# Reshaping a nanobody's interface with a four helix bundle protein

The target is a bacterial four helix bundle protein: MTYKDLDVWKEARVLVKLVYENLANFPKDEIFALQSQIKRAAVSIPSNIAEGSGRNHRKDSLQFFYIARGSAYELETQLFLSLDLGFINEETLNLLLNQIEIVRKTLSGLINYYKSKLESN

The binder is a nanobody (VHH), which starts as: QVQLQESGGGLVQAGGSLRLSCTTSGRTSSIKATSWFRQAPGEEREFVGAILSDNDIAYYADSVKGRFTISRDNAKNTFYLQMNSLKTEDTAVYYCAASERYVLGNAGKFQYWGQGTQVTVSS

Modelled complex:
Amino acid sequence: MTYKDLDVWKEARVLVKLVYENLANFPKDEIFALQSQIKRAAVSIPSNIAEGSGRNHRKDSLQFFYIARGSAYELETQLFLSLDLGFINEETLNLLLNQIEIVRKTLSGLINYYKSKLESN
Amino acid sequence: QVQLQESGGGLVQAGGSLRLSCTTSGRTSSIKATSWFRQAPGEEREFVGAILSDNDIAYYADSVKGRFTISRDNAKNTFYLQMNSLKTEDTAVYYCAASERYVLGNAGKFQYWGQGTQVTVSS
């Protein structure tokens, strides 16, 4: 069993694909600004899940999972800012928030699993 | 080359329910998103909801959430739109559509379309 079997990793990959395919209409001036930050935050989520899964100690794993959770909040914030600035519409925001919610819930389950293993020691 | 065929449209009283089916055939392995759209007379096509090939989770327009449910039967190459608590403003031609890209609400990004099925909700 590897990190590739984790539901949270699979759903985070779906989130990245959605972000890349559904934010194409940002102004060109935002390619290296907000759009770049959104894509970076999205990619960070599955990346940190994989990194945490490769660590030898559960405390170390958890720190990467916390970074992934933080990136999910960062992405969510940046999408709301994109709506505020008129770069996306409410329909696009709600579709992306739906996938972020799935990732957040499954990540919480992973974090709780690792915390429970530390407590049983 | 993908073909889509809708069925299940008809006349229903307000408050009623109707289930639409979309059967897909051809080279369906390239499809990343399947979607329902609708078009009332004189209006542009409106996104209703979609499902991705990667998961079983459906995404809905605000106007139909809580009333409509999308599901899929991969063994039959069919996906469904269950419409409950229908209102007269739901009257439209309903289309199923498919895309080789991960897009949900933009009709211009969908390459394959059915012929449409009429849904009429009477008061």
């Amino acid at each position: 069993m590897t990190y590739k079997d984790l539901d949270v990793w699979k759903e985070a990959r779906v989130l990245v694909k959605l972000v890349y395919e559904n934010l194409a209409n940002f102004p060109k001036d935002e390619i290296f600004a907000l759009q770049s930050q959104i894509k970076r935050a999205a990619v960070s989520i599955p990346s940190n899940i994989a990194e945490g899964s490769g660590r030898n100690h559960r405390k170390d794993s958890l720190q990467f999972f916390y970074i992934a959770r933080g990136s999910a909040y960062e992405l969510e914030t940046q999408l709301f800012l994109s709506l505020d600035l008129g770069f996306i519409n409410e329909e696009t925001l709600n579709l992306l928030l739906n996938q972020i919610e799935i990732v957040r819930k499954t990540l919480s389950g992973l974090i709780n699993y690792y915390k429970s293993k530390l407590e049983s020691n | 080359q993908v073909q889509l065929q809708e069925s299940g449209g008809g006349l229903v009283q307000a408050g009623g329910s109707l289930r639409l089916s979309c059967t897909t055939s051809g080279r369906t392995s390239s499809i990343k998103a399947t979607s329902w759209f609708r078009q009332a007379p004189g209006e542009e096509r409106e996104f209703v909801g979609a499902i991705l090939s990667d998961n079983d989770i459906a995404y809905y327009a605000d106007s139909v959430k809580g009333r409509f449910t999308i599901s899929r039967d991969n063994a039959k190459n069919t996906f469904y739109l269950q419409m409950n608590s229908l209102k007269t403003e739901d009257t439209a031609v309903y289309y199923c559509a498919a895309s080789e890209r991960y897009v949900l609400g933009n009709a211009g990004k969908f390459q394959y379309w059915g012929q449409g099925t009429q849904v009429t909700v009477s008061s």

Numbering is sequential along each chain and does not follow an antibody scheme. The site spans two helical stretches of the target, K10 to N22 and E91 to I102. Target residues V14, L18, L95 and I102 offer nonpolar surface, while E11, K17, E21, E91 and Q99 offer charged or polar partners. The nanobody meets them mainly with its CDR2 and CDR3 loops, along with framework residue F47.

All structures and binding outcomes here are in silico predictions from a model's assessment of the interface, not measurements. Each mutant is made from and compared with the parent sequence, meaning the best design up to that point.

## 1. V to Y at position 103

Replacing V with Y at CDR3 position 103 is predicted to diminish binding. Binder V103 only grazes target E21 and N22, and the mutant has no reliable pose from which to read new contacts. An aromatic ring may be too bulky for this spot. The parent sequence keeps V103.

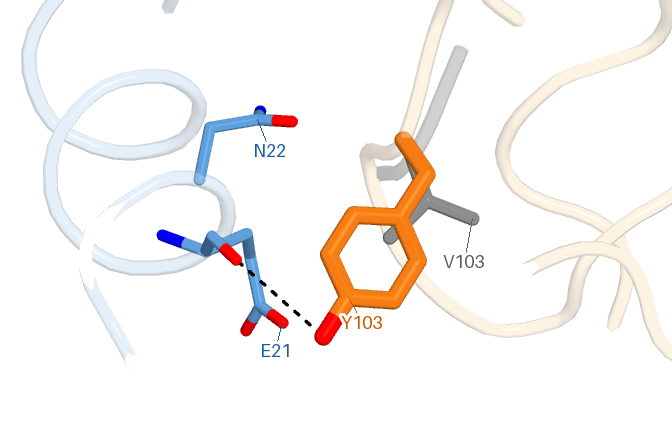
V to Y at position 103, with the old side chain in gray, the new one in orange, and target E21 and N22 in blue. Here and below, any dashes link polar atoms that lie close in one sampled model; the description keeps to bonds found in a majority of the models.

## 2. L to R at position 52

In CDR2, L to R at position 52 diminishes predicted binding. Binder L52 rests against target L18, a pairing of two nonpolar side chains. The mutant cannot be placed with confidence, but a long, charged arginine is plausibly a poor neighbour for that leucine. L52 stays.

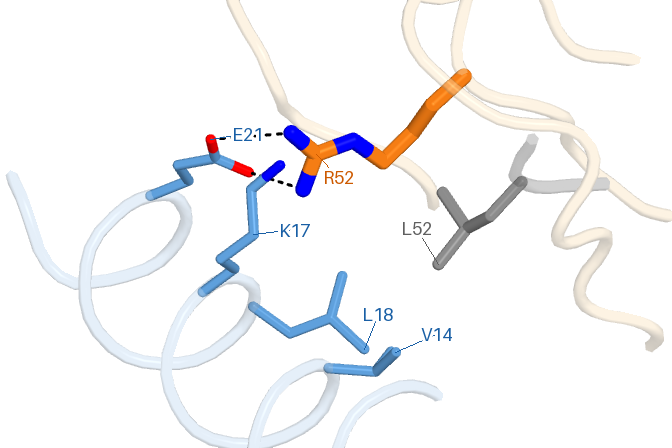
L to R at position 52, with target V14, K17, L18 and E21.

## 3. L to Y at position 52

L to Y at the same position is also expected to diminish binding, so it is dropped. No dependable pose shows how Y52 would meet target L18. Since tyrosine is uncharged, charge cannot explain both losses here. Excess size is an inference that fits both tyrosine and arginine.

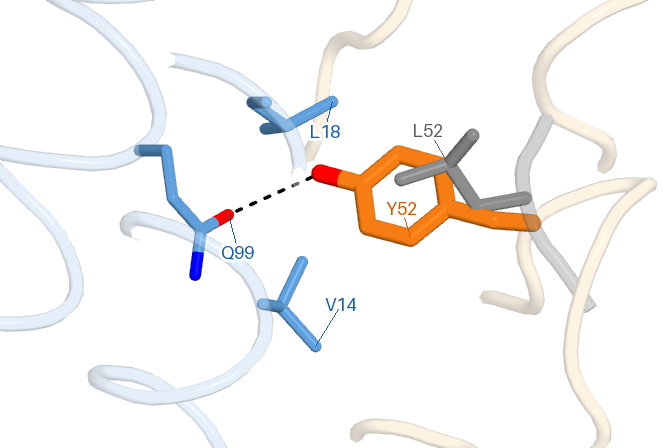
L to Y at position 52, with target V14, L18 and Q99.

## 4. L to V at position 104

With L to V at CDR3 position 104, modelled binding diminishes. Binder L104 lies against target L18 and L95, bridging the two helical stretches. Valine is similarly nonpolar but shorter and may not span that gap, although the mutant's placement is uncertain. L104 is retained.

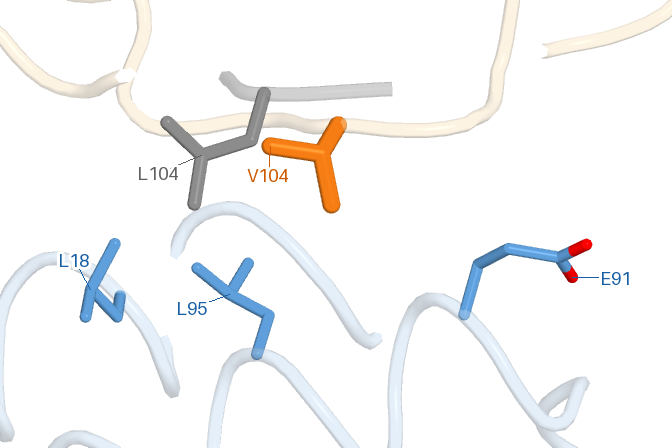
L to V at position 104, with target L18, E91 and L95.

## 5. I to L at position 57

The replacement of I with L at CDR2 position 57 is predicted to diminish binding and is set aside. Binder I57 sits against target I102, while the contacts of L57 are unresolved. The two side chains have the same size but branch differently, which suggests that shape matters here as well as nonpolar character.

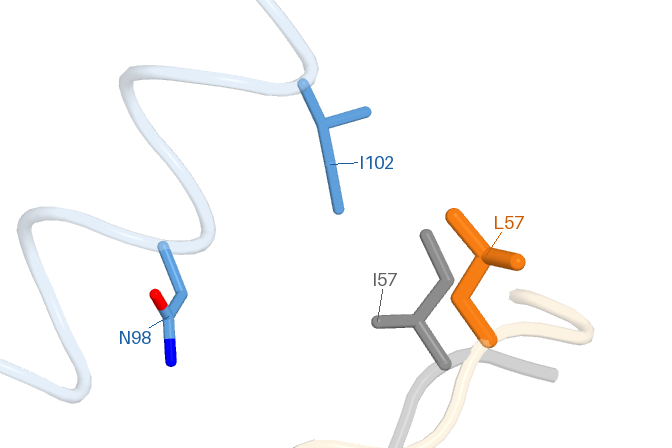
I to L at position 57, with target N98 and I102.

## 6. Y to V at position 102

Y to V at CDR3 position 102 is predicted to boost binding. Binder Y102 lies against target K17 and E21 and makes a backbone hydrogen bond with target N22. V102 keeps K17 and trades the others for target L18, while neighbouring binder V103 settles onto E21.

A compact nonpolar side chain may let the loop fit better around the target's leucine, outweighing the lost hydrogen bond. This mutant becomes the parent sequence.

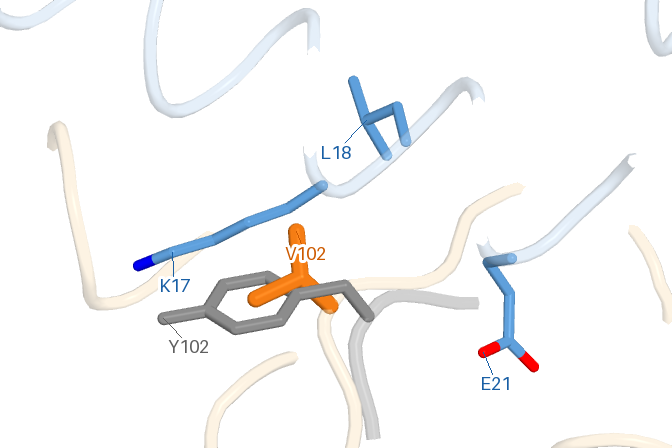
Y to V at position 102, with target K17, L18 and E21.

## 7. D to E at position 54 and V to T at position 103

Together, D to E at position 54 and V to T at position 103 give a large boost in predicted binding. In the parent sequence, binder D54 forms a salt bridge with target K17. E54 keeps that bridge and also leans on target V14, plausibly through its extra methylene group. T103 touches target E21 as V103 does, but brings a hydroxyl that may better suit a charged neighbour.

Neither replacement is tested alone, so the credit cannot be divided. Both are carried forward.

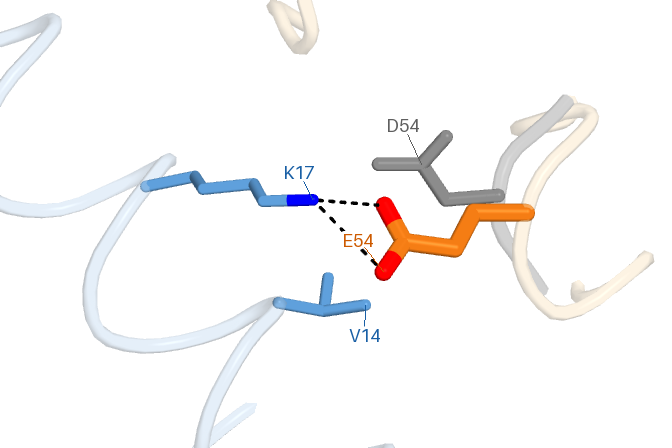
D to E at position 54, with target V14 and K17.

## 8. V to Y at position 102

V to Y at position 102, which restores the starting residue, is predicted to diminish binding sharply. Binder V102 touches target K17 and L18, whereas Y102 touches only K17. Elsewhere, binder L52 gains contact with target L18, and binder N55 stops resting against target E11.

The larger ring may shift how the whole nanobody sits. Valine is now favored over tyrosine in two sequence backgrounds, and it stays.

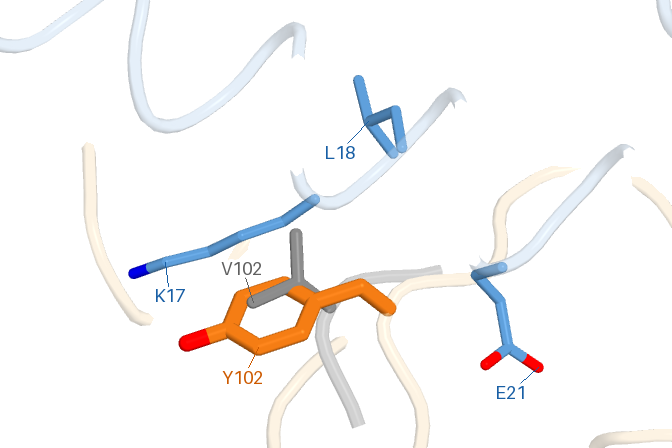
V to Y at position 102, with target K17, L18 and E21.

## 9. N to G at position 55

Computed binding diminishes greatly with N to G at CDR2 position 55. Binder N55 both hydrogen bonds to target E11 and lies against it. Glycine has no side chain to do either and may also loosen the loop, though the mutant yields no trustworthy pose to confirm this. N55 remains.

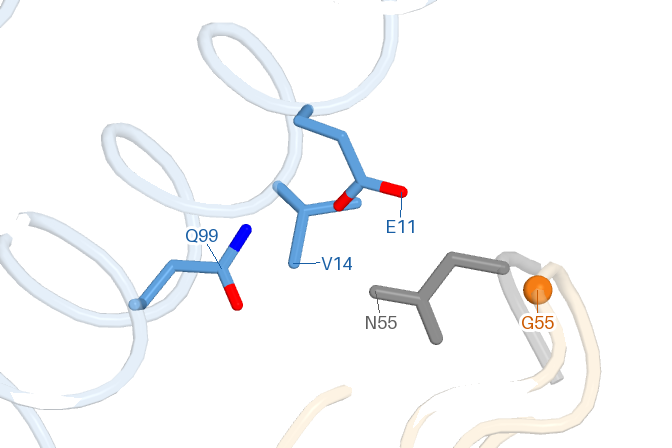
N to G at position 55, laid onto the parent sequence's pose, with target E11, V14 and Q99.

## 10. I to N at position 57 and V to W at position 102

Pairing I to N at position 57 with V to W at position 102 is expected to diminish binding strongly. N57 keeps isoleucine's contact with target I102 and adds a hydrogen bond to target E11. Binder W102 keeps target K17 but loses L18. Elsewhere, binder L52 meets target L18, binder K109 hydrogen bonds to the backbone of target E21, and binder N55 no longer rests against E11.

Much of this echoes the tyrosine in mutant 8, hinting that large rings fit poorly at position 102, but N57 may share the blame. New hydrogen bonds do not guarantee a better design, and neither replacement is kept.

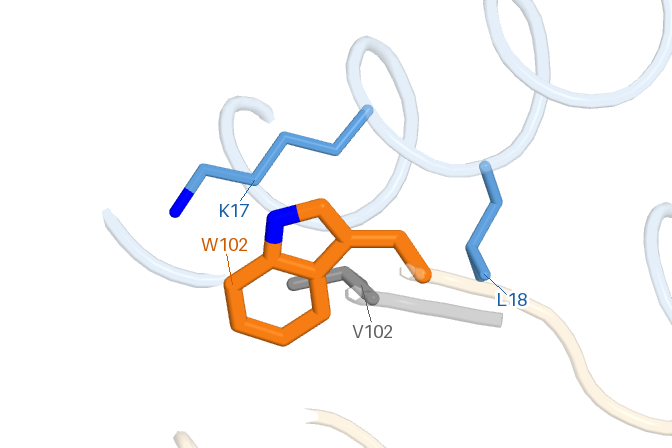
V to W at position 102, with target K17 and L18.

## 11. Y to S at position 59

Changing Y to S at CDR2 position 59 greatly diminishes modelled binding. Binder Y59 lies across target N98, Q99 and I102 and hydrogen bonds to Q99. The mutant's pose is uncertain, but serine lacks the ring's broad surface, and its hydroxyl probably falls short of Q99. The parent sequence is unchanged.

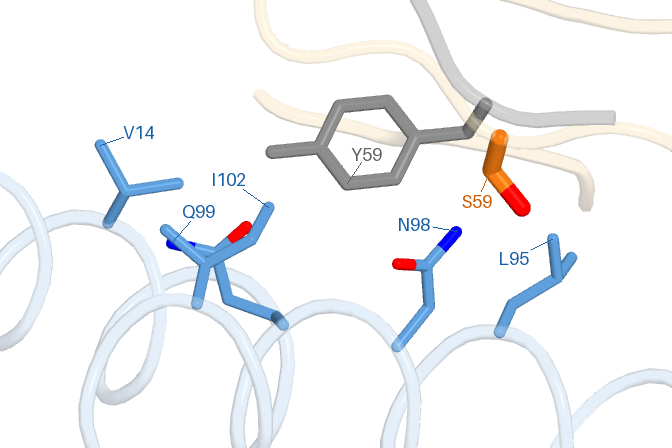
Y to S at position 59, laid onto the parent sequence's pose, with target residues including N98, Q99 and I102.

## 12. Y to W at position 59

For Y to W at position 59, the prediction is again greatly diminished binding, with no reliable placement. Tryptophan is aromatic, but it is wider than tyrosine and has no hydroxyl to offer target Q99. Taken with serine, it suggests that neither a ring nor a hydroxyl alone is enough. Y59 is kept.

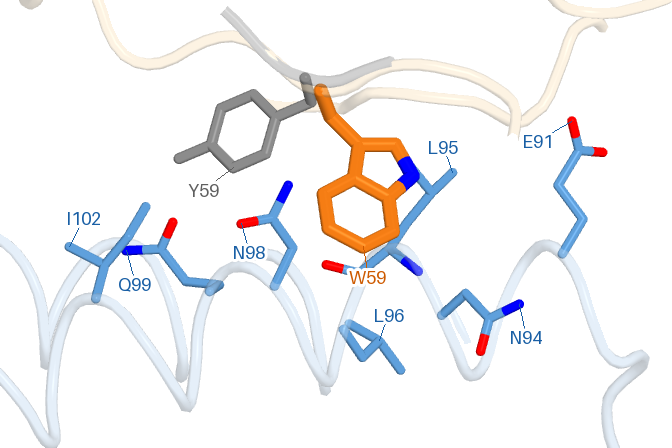
Y to W at position 59, laid onto the parent sequence's pose, with target residues including L95, N98, Q99 and I102.

## 13. G to N at position 105

G to N at CDR3 position 105 boosts predicted binding. Binder G105 hardly reaches target E91 and L95. N105 hydrogen bonds to target E91 and T92 and rests on L95, although binder Y59 gives up its contact with target N98.

An amide can both donate and accept hydrogen bonds, so asparagine seems well suited to this previously underused patch. N105 joins the parent sequence.

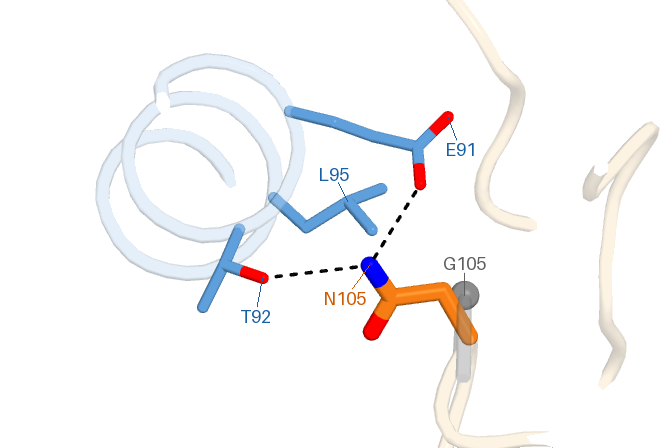
G to N at position 105, with target E91, T92 and L95.

## 14. Y to F at position 59 and R to E at position 101

The mutant with Y to F at position 59 and R to E at position 101 shows a large drop in predicted binding. Phenylalanine lacks the hydroxyl that Y59 can use in its hydrogen bond to target Q99. Binder R101 lies against target E21 and forms a salt bridge with it, so glutamate would bring like charges together.

Either change could be costly, and the mutant has no dependable pose to help separate them. Both are discarded.

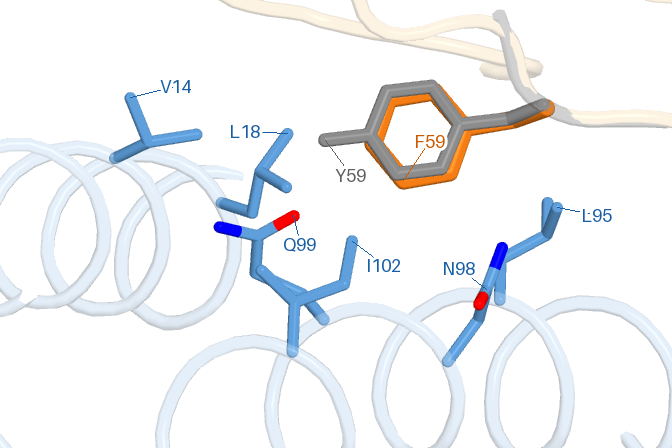
Y to F at position 59, laid onto the parent sequence's pose, with target residues including N98, Q99 and I102.

## 15. E to L at position 54

E to L at position 54 is predicted to diminish binding substantially. Binder E54 touches target V14 and forms a salt bridge with target K17. L54 still lies against K17, but loses both the bridge and V14. Touching the lysine is apparently no substitute for pairing with its charge, which aspartate and glutamate both do. E54 stays.

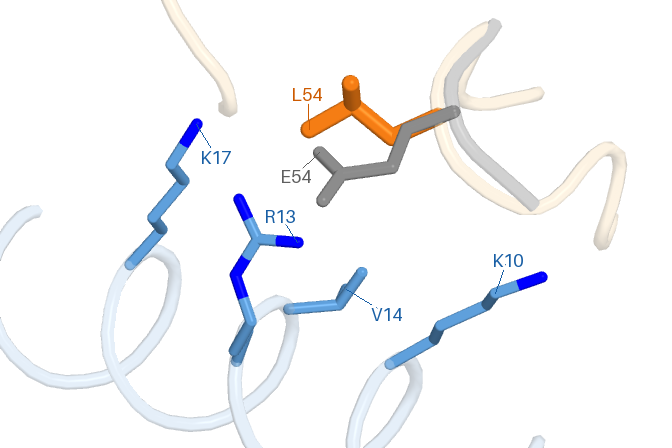
E to L at position 54, with target K10, R13, V14 and K17.

## 16. N to K at position 55 and N to I at position 105

Combining N to K at position 55 with N to I at position 105 sharply diminishes computed binding. In the parent sequence, N55 hydrogen bonds to target E11, and N105 to target E91 and T92. Lysine could in principle pair with E11 but may be too long, while isoleucine could cover target L95 but has no polar group.

The mutant cannot be placed reliably, and the share of each replacement is unknown. Both asparagines remain.

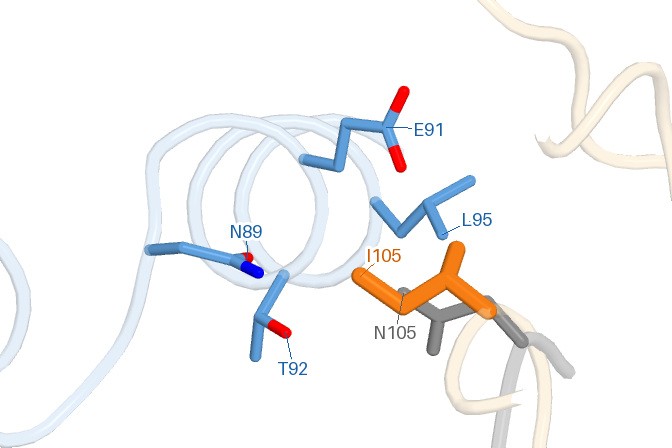
N to I at position 105, with target N89, E91, T92 and L95.

## 17. I to W at position 57 and N to Q at position 105

I to W at position 57 plus N to Q at position 105 is expected to diminish binding greatly. Tryptophan may crowd target I102, where binder I57 fits. Glutamine keeps the amide of N105 but may carry it past target E91 and T92. With two changes and an unresolved pose, both readings are tentative. Neither replacement is adopted.

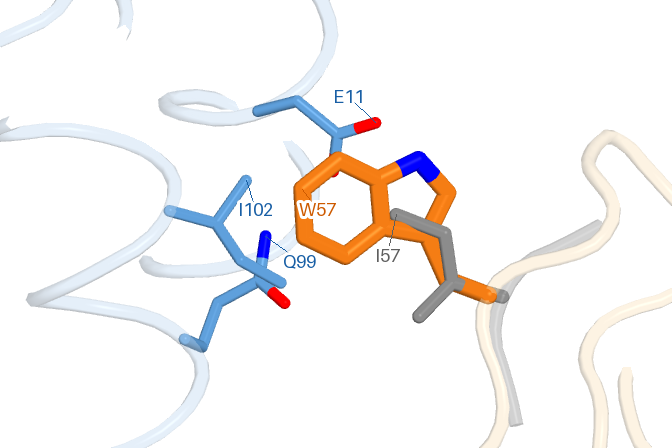
I to W at position 57, laid onto the parent sequence's pose, with target E11, Q99 and I102.

## The resulting design

The best design overall is mutant 13: QVQLQESGGGLVQAGGSLRLSCTTSGRTSSIKATSWFRQAPGEEREFVGAILSENDIAYYADSVKGRFTISRDNAKNTFYLQMNSLKTEDTAVYYCAASERVTLNNAGKFQYWGQGTQVTVSS

It carries D to E at position 54, Y to V at position 102, V to T at position 103 and G to N at position 105. Together these are predicted to boost binding greatly over the starting nanobody, and the interface is modelled with confidence.

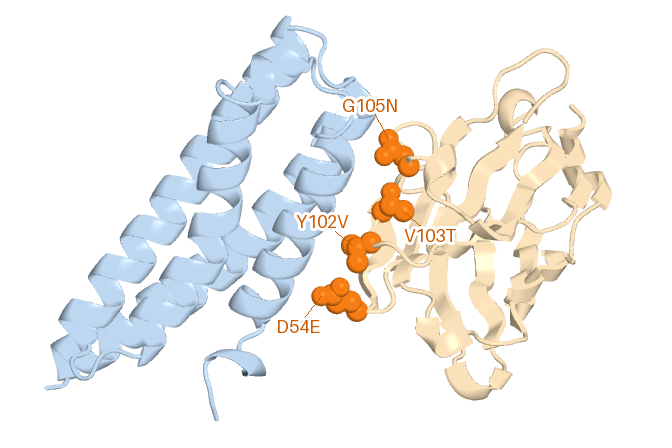
The whole final complex, with the target in pale blue, the binder in pale orange and the side chains that differ from the start as orange spheres.

## What this target wants from a binder

The predictions favor closely fitted aliphatic side chains on the target's nonpolar surface: binder V102 on target L18, L104 across target L18 and L95, and I57 on target I102. From the framework, F47 lies against target E91 and L95.

Around these, they favor complementary charges and hydrogen bonds of suitable reach. Binder E54 pairs with target K17, while binder R101 and K109 pair with target E21, which the small T103 also touches. Binder N55 bonds to target E11, Y59 to target Q99, N105 to target E91 and T92, and D62 to target N94. Binder F47, D62 and K109 are never varied, and R101 and T103 are tested only alongside other replacements, so their individual worth is less certain.

The predictions argue against bulky replacements at binder positions 52, 102 and 103, a shorter side chain at 104, and even a change of branching at 57. They also discourage giving up the acid at 54, the asparagine at 55 or the tyrosine at 59. Where a loop passes close to unused polar groups on the target, as at position 105, they favor a short polar side chain that can reach them.